# Side-chain swaps in a minibinder for Fusobacterium homoserine kinase

Target sequence: MLRIKVPATSANLGPGFDTFGLALNLFNIFYVEKAEEVLLENVEEEFRNENNTFVVAYIKTLASCGKKAGIHVKFDTKIPISRGLGSSSSLVVAGVLAANSLHHLQLSVQEMLKICVEIEGHPDNVAPCLLGGFVTSLLDKNSIYTQKIDVHPKFHFSVFIPDFEVKTSEARRVLPEKISLQDSVFTLSRAVFLCFALQRGEEENLHVFFQDKIHEPHRKKLIPDYEDLQKEVMRKGALAFMISGSGSTCLAVSLEENFSKNLNLSGMKAKWRAMDCRLHSEGAEVIEIEFKNQKK

Starting binder: MLLKLTIYSIEGDDYLDRLEAMEEFSPDVTGFSKDEVSVTVIFPGSDKEHTITIYPKDEELQKQELETDDGIIILELIN

The two are predicted to dock like this:
């Protein structure tokens, strides 16, 4: 039997559209074993079938090695669905890891990441989910490039999870087809400085480096309370505030482990849940567990 | 990185359902890095927490066996 644990992820991080991703200490856990058929436990009935993203990833990974098998999976999932916290990517990564480990496929990290990107279309969530930490990534033809960037431990992260969803298709649809050269330079320069500032613990100008003119100006319009939430979070001493991935979750960066304790969210139109998180540096974990009869 | 955890209970229970055994033993990974991996186990009917640690970069410390009053715990690096 395997226990597979994968982190939630926050993509984009302001100026890093489709490039940056951050693993957080919020997890999905999967208990898996070989089986003749597909059996899914502790998952909603509508997802208890072979169209489940975990199962799709598992089957695709086996097929890439000329194999076919069932699986028995018990879900223990805590990552909010459709909230911009990488829930879909967590299922993909876990399914690929299940296939690789149960069947001893001996796929490299790079080979597994390639399969994940073939399913998700983008490396920005799957790369930090698999590798952990803050990851910058790009897709060039058939090659995936990743760089893990150390984040200074003084930086803490808080997520603000609303009671409403933003569909990825809708979040993509509001983006402009064209962007000015000036806005491109604005975003590019900030993405570069952000990487160094996070690594070095340089907090003074982080609010500048998290600014974006590619996706944030358009996607924030899909999030009721965005401006009011931003005002409260920044007033309480956050260094930066942004959309997590495509939304609807928002993310704050601060120097306080328990930053959310002092926030007043009662004046918002939607119901918001605040959660204080840390960067999860180690990524996905797989452990084979065996229970045996008495040895003595 | 692939790890293997093997648990032997001194009470000699036969576990036919591995998912049920997972719930009873409550194994948890408390540390996970290329430098050090720790797993914590609580045996059924015990409140004692047992921690076993290996060091993936040290060929001599990639496998550890812990004998406890409640049973035997083996942790090893497979890959």
């Amino acid at each position: 039997m395997l226990r597979i644990k994968v982190p939630a992820t926050s993509a984009n991080l302001g100026p890093g559209f489709d490039t940056f991703g951050l693993a957080l200490n919020l997890f999905n856990i999967f208990y898996v074993e070989k089986a003749e058929e597909v059996l899914l436990e502790n998952v909603e009935e509508e997802f208890r079938n072979e169209n489940n993203t975990f199962v799709v990833a598992y089957i695709k990974t086996l097929a890439s090695c000329g194999k076919k098998a069932g699986i028995h999976v018990k879900f223990d999932t805590k990552i909010p669905i459709s909230r911009g916290l990488g829930s879909s990517s967590s299922l993909v990564v876990a399914g690929v890891l299940a296939a690789n480990s149960l069947h001893h496929l001996q796929l490299s990290v790079q080979e597994m990441l390639k399969i994940c990107v073939e399913i998700e279309g983008h490396p920005d969530n799957v790369a930090p989910c698999l590798l952990g930490g803050f990851v910058t990534s790009l897709l060039d033809k058939n090659s995936i490039y990743t760089q893990k960037i150390d984040v200074h431990p003084k930086f803490h992260f808080s997520v603000f999870i609303p009671d409403f969803e933003v569909k990825t298709s809708e979040a993509r649809r509001v983006l402009p087809e064209k962007i000015s050269l000036q806005d491109s330079v604005f975003t590019l320069s900030r993405a570069v400085f952000l990487c160094f500032a996070l690594q070095r613990g340089e907090e003074e100008n982080l609010h500048v480096f998290f600014q974006d003119k590619i996706h944030e100006p358009h996607r924030k319009k899909l999030i009721p309370d965005y401006e009011d939430l931003q005002k409260e979070v920044m007033r309480k001493g956050a260094l930066a505030f942004m959309i997590s991935g495509s939304g609807s979750t928002c993310l704050a960066v601060s120097l306080e482990e328990n930053f959310s304790k002092n926030l007043n969210l009662s004046g918002m139109k939607a119901k918001w849940r605040a959660m204080d998180c840390r960067l999860h540096s180690e990524g996905a974990e797989v452990i084979e567990i065996e229970f045996k009869n008495q040895k003595k | 990185m692939l790890l293997k955890l093997t648990i032997y209970s001194i009470e000699g229970d036969d576990y036919l359902d591995r998912l049920e055994a997972m719930e009873e033993f409550s194994p948890d990974v408390t540390g996970f890095s290329k430098d050090e991996v720790s797993v914590t186990v609580i045996f059924p009917g015990s409140d004692k927490e047992h921690t076993i640690t290996i060091y993936p970069k040290d060929e001599e410390l990639q496998k550890q066996e812990l004998e406890t009053d409640d049973g035997i715990i083996i942790l090893e690096l497979i890959n």

The binder's first strand pairs with a strand near the target's C-terminus, through backbone hydrogen bonds to target Glu288, Glu290 and Lys292. Its helix and second strand cover a neighbouring patch formed by target Met1, Tyr31, Ile289 and Phe291, with charged residues around the rim. Every structure here is computed, and every statement about binding is a prediction rather than a measurement.

Each design is made from, and compared with, the best design so far. Only improvements are carried forward.

## 1. What happens on swapping phenylalanine 32 to tyrosine?

Prediction: a gain, and the swap is kept. In the binder's second strand, either ring rests against target Glu282 and Glu285. Tyrosine adds a hydroxyl, which may suit this polar rim better than a bare ring.

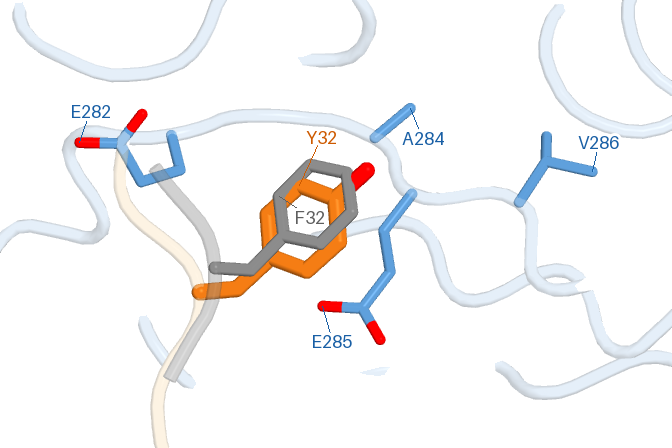
Phenylalanine 32 (gray) to tyrosine (orange), with target Glu282, Ala284, Glu285 and Val286 in blue. Throughout, dashed lines are the polar contacts of just the one model drawn; a bond that most other predictions lack is treated as absent in the text.

## 2. What does proline 27 to aspartate do?

Prediction: the modelled interaction gets weaker. Binder Pro27, in the second strand, makes a backbone hydrogen bond to target Arg3, whereas aspartate only grazes target Arg278. The binder shifts, gaining contacts at its N-terminus but losing helix contacts, including the salt bridge from its Glu23 to target Lys74. A charge may be unwelcome so near the hydrophobic patch.

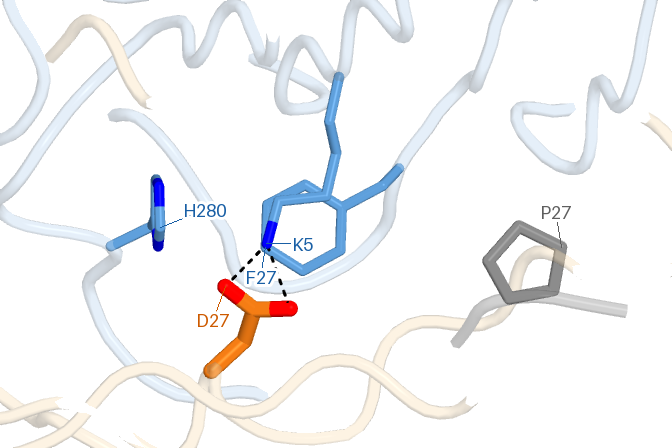
Proline 27 to aspartate, with the old binder laid onto the new pose and target Lys5, Phe27 and His280 drawn.

## 3. How does aspartate 14 to glutamate fare?

Prediction: essentially no change. This binder loop residue only brushes target Asn293 at either length, and keeps its charge. Contacts come and go elsewhere without a net benefit.

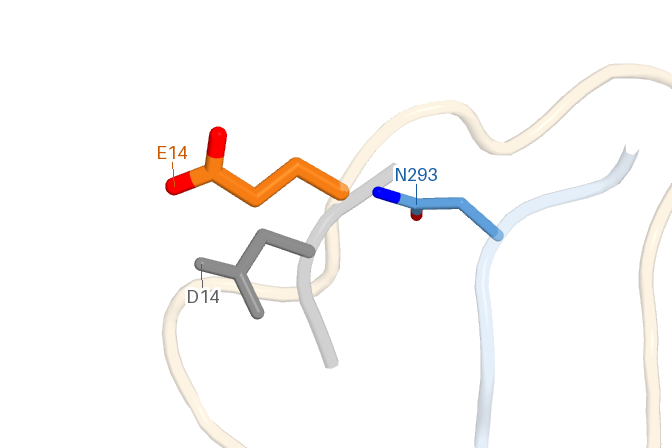
Aspartate 14 to glutamate, beside target Asn293.

## 4. What follows from aspartate 17 to tyrosine?

Prediction: the design is less likely to bind, by the model. Binder Asp17 sits in a loop near target Glu33, so removing its negative charge might seem helpful. With tyrosine, however, the binder cannot be placed reliably, leaving no contacts to explain the loss.

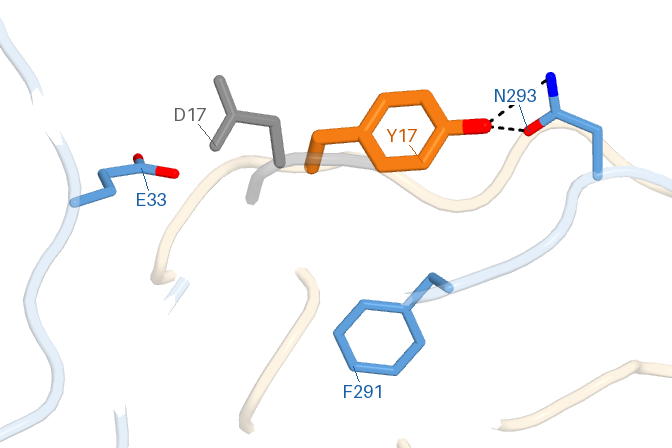
Aspartate 17 to tyrosine, with target Glu33, Phe291 and Asn293.

## 5. What about alanine 21 to glycine?

Prediction: about level. Neither residue holds a steady target contact from this position in the binder's helix in this comparison. Elsewhere, some packing is gained at target Arg3 and Lys295 and some is lost at Ile287 and Ile289.

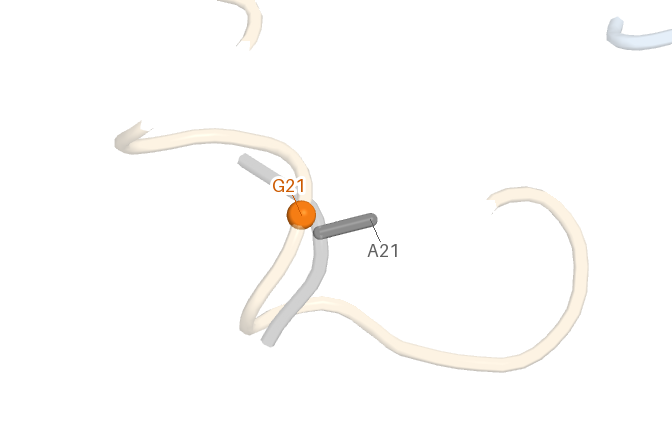
Alanine 21 to glycine, with no target residue close enough to draw.

## 6. How does leucine 16 to phenylalanine compare?

Prediction: little difference. From a binder loop, leucine skims target Phe291 and Lys292, and phenylalanine skims only Phe291. The larger side chain apparently finds nothing more to rest on.

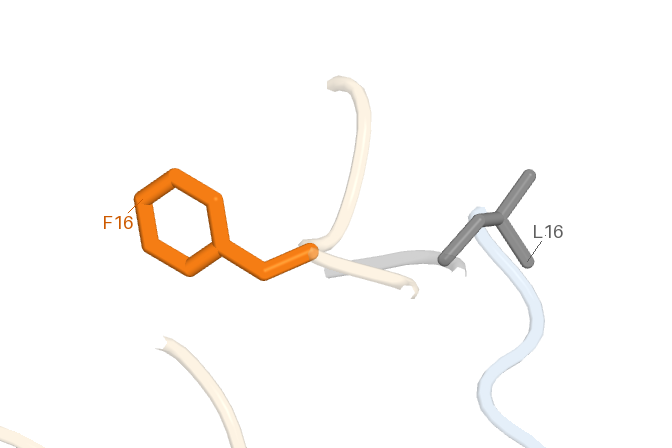
Leucine 16 to phenylalanine, with the old binder laid onto the new pose and no target residue near enough to draw.

## 7. What comes of methionine 22 to phenylalanine?

Prediction: the modelled interaction holds steady. Met22, in the binder's helix, already lies against target Met1, Tyr31, Ile289 and Phe291. The ring keeps these partners and also reaches target Arg3, suggesting that either large hydrophobic residue fills the space adequately. Methionine stays.

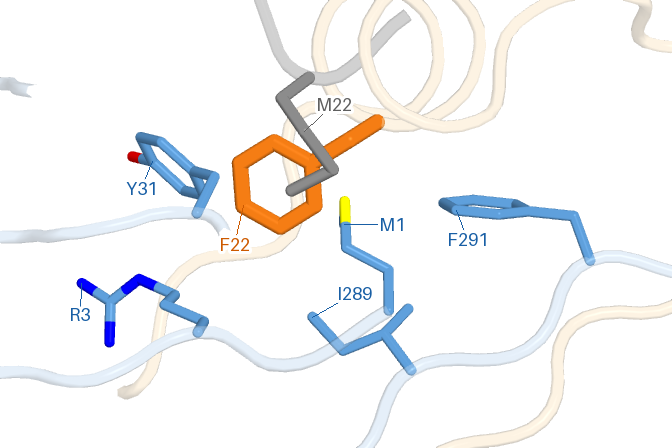
Methionine 22 to phenylalanine, among target Met1, Arg3, Tyr31, Ile289 and Phe291.

## 8. What does aspartate 17 to phenylalanine do?

Prediction: a loss. As with tyrosine, the like charge near target Glu33 is gone, but the binder's placement becomes uncertain. Aspartate may support the shape of the binder's loop, or aromatic rings may fit poorly here; the contacts cannot settle this.

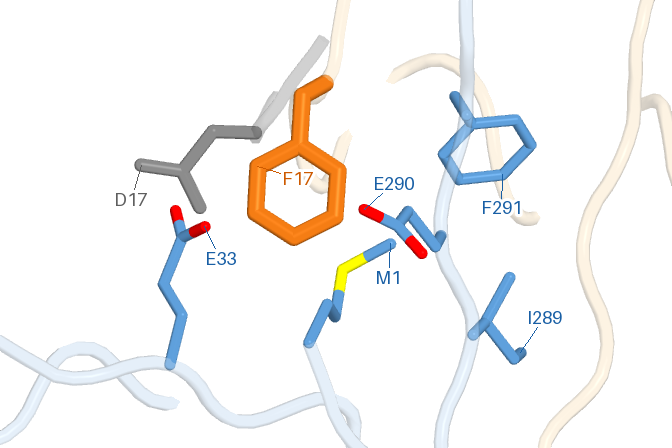
Aspartate 17 to phenylalanine, with target Met1, Glu33, Ile289, Glu290 and Phe291.

## 9. How does proline 27 to isoleucine fare?

Prediction: the modelled interaction gets much stronger, and Ile27 joins Tyr32 in the best design so far. The backbone hydrogen bond to target Arg3 remains, and the new side chain settles against target Ile289 and Phe291.

Covering these hydrophobic residues probably explains the gain, which also fits the loss with aspartate here. The improvement comes even though binder Asp28 gives up its salt bridge to target Arg3.

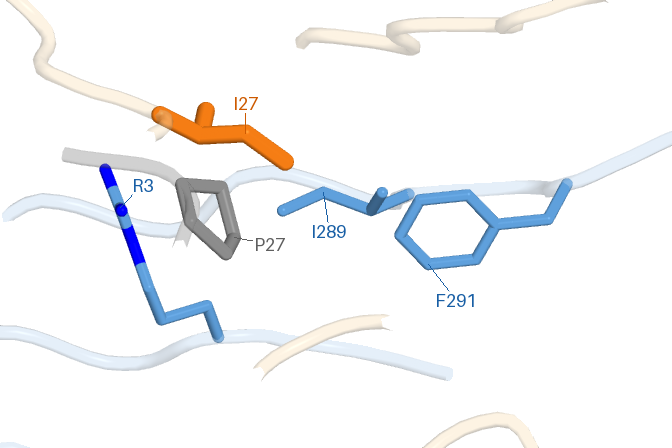
Proline 27 to isoleucine, with target Arg3, Ile289 and Phe291.

## 10. What happens with isoleucine 7 to histidine?

Prediction: a large loss. In the binder's first strand, both residues make backbone hydrogen bonds to target Glu290 and Lys292, but histidine loses isoleucine's contact with target Phe291. Strand pairing alone seems insufficient: the more polar ring is a poor substitute for a branched hydrophobic side chain.

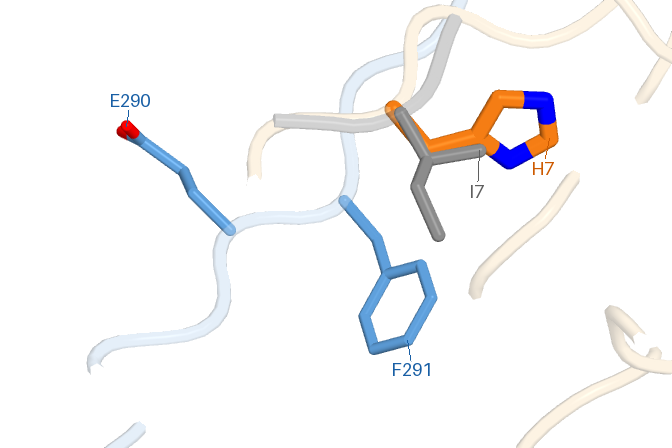
Isoleucine 7 to histidine, beside target Glu290 and Phe291.

## 11. What about alanine 21 to serine?

Prediction: no appreciable change. Binder Ala21 now touches target Phe291, and serine does likewise. Together with the glycine result, this suggests that the helix position tolerates various small residues.

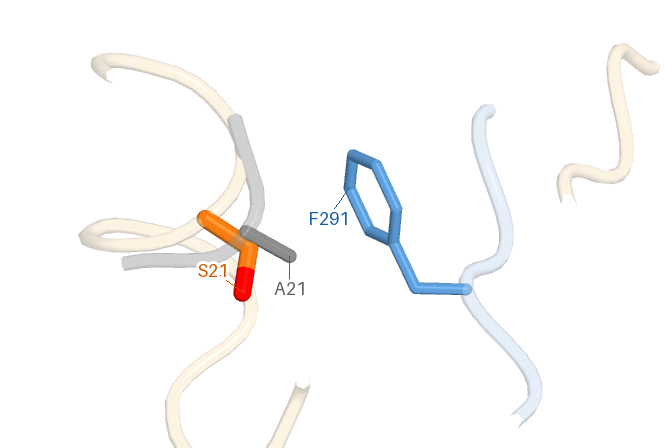
Alanine 21 to serine, beside target Phe291.

## 12. What follows from glycine 31 to lysine?

Prediction: by the model, this design is more likely to bind, so Lys31 is carried forward. Neither residue makes a lasting target contact from the binder's second strand, so direct contacts do not explain the gain. Lysine might steady the strand, or offer a loose attraction to the acidic rim around target Glu282.

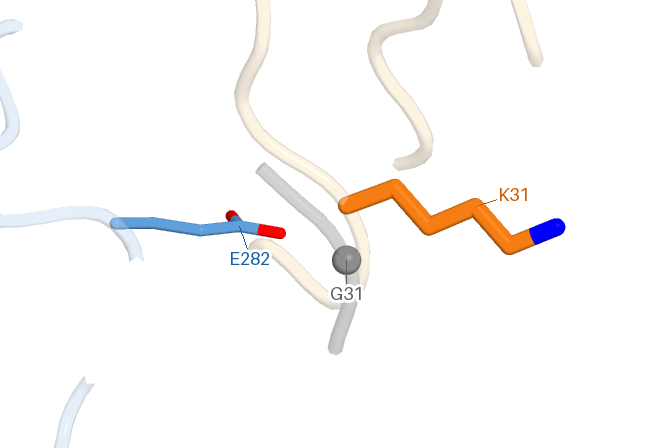
Glycine 31 to lysine, with target Glu282.

## 13. How does glutamate 65 to threonine compare?

Prediction: much the same. In the binder's fifth strand, neither residue consistently engages the target in this comparison, which may be why removing the charge matters little.

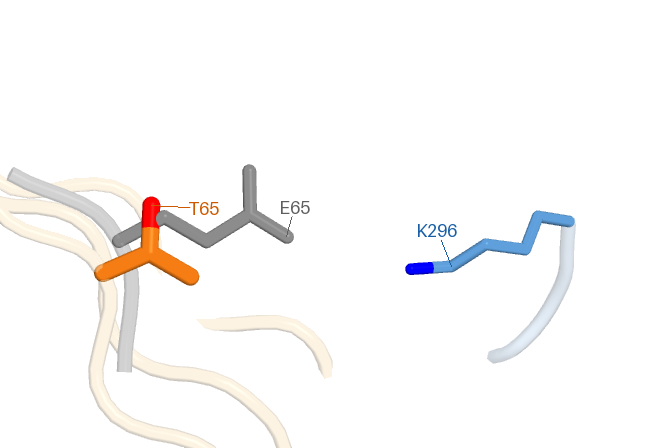
Glutamate 65 to threonine, with target Lys296.

## 14. What comes of tyrosine 32 to phenylalanine?

Prediction: the modelled interaction weakens. In the best design so far, binder Tyr32 rests on target Glu285 and hydrogen-bonds to the backbone of target Val286. Phenylalanine lacks that bond and leans on target Glu282 instead. This agrees with the first design in pointing to a useful hydroxyl.

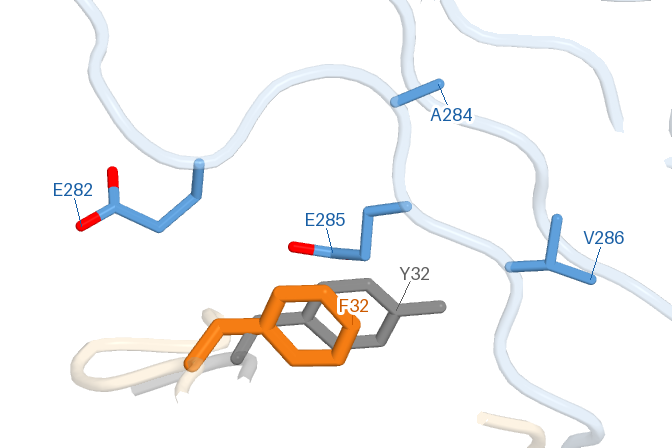
Tyrosine 32 to phenylalanine, with target Glu282, Ala284, Glu285 and Val286.

## The best design overall

Design 12 combines phenylalanine 32 to tyrosine, proline 27 to isoleucine and glycine 31 to lysine. It shows a large predicted gain over the start, with a confidently modelled interface.

Final binder: MLLKLTIYSIEGDDYLDRLEAMEEFSIDVTKYSKDEVSVTVIFPGSDKEHTITIYPKDEELQKQELETDDGIIILELIN

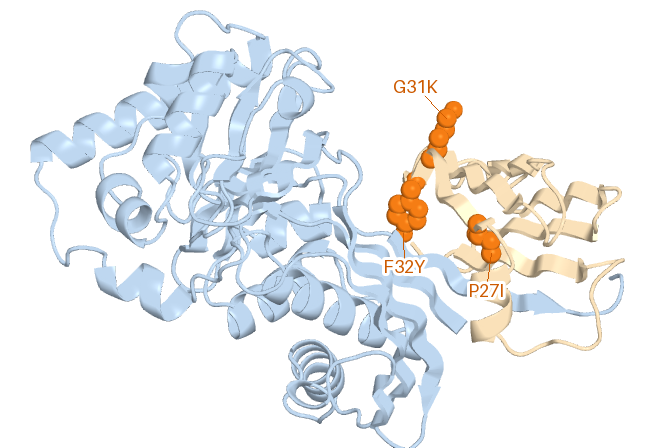
The final complex, with the target pale blue, the binder pale orange and the side chains that differ from the start as orange spheres.

## What this target wants from a binder

The predictions favor a binder strand paired with target residues 288 to 292, backed by hydrophobic cover for target Ile289 and Phe291. On the binder, that means isoleucine at 7 and 27, and methionine or phenylalanine at 22. At the rim they favor binder Tyr32, with its hydrogen-bonding hydroxyl, and Lys31, for less certain reasons. Binder Lys4, Arg18 and Glu23 form modelled salt bridges to target Glu290, Glu33 and Lys74 respectively, though no swap tests them.

The predictions disfavor histidine at binder position 7, aspartate at 27, and tyrosine or phenylalanine at 17. The swaps tried at 14, 16, 21 and 65 make little computed difference.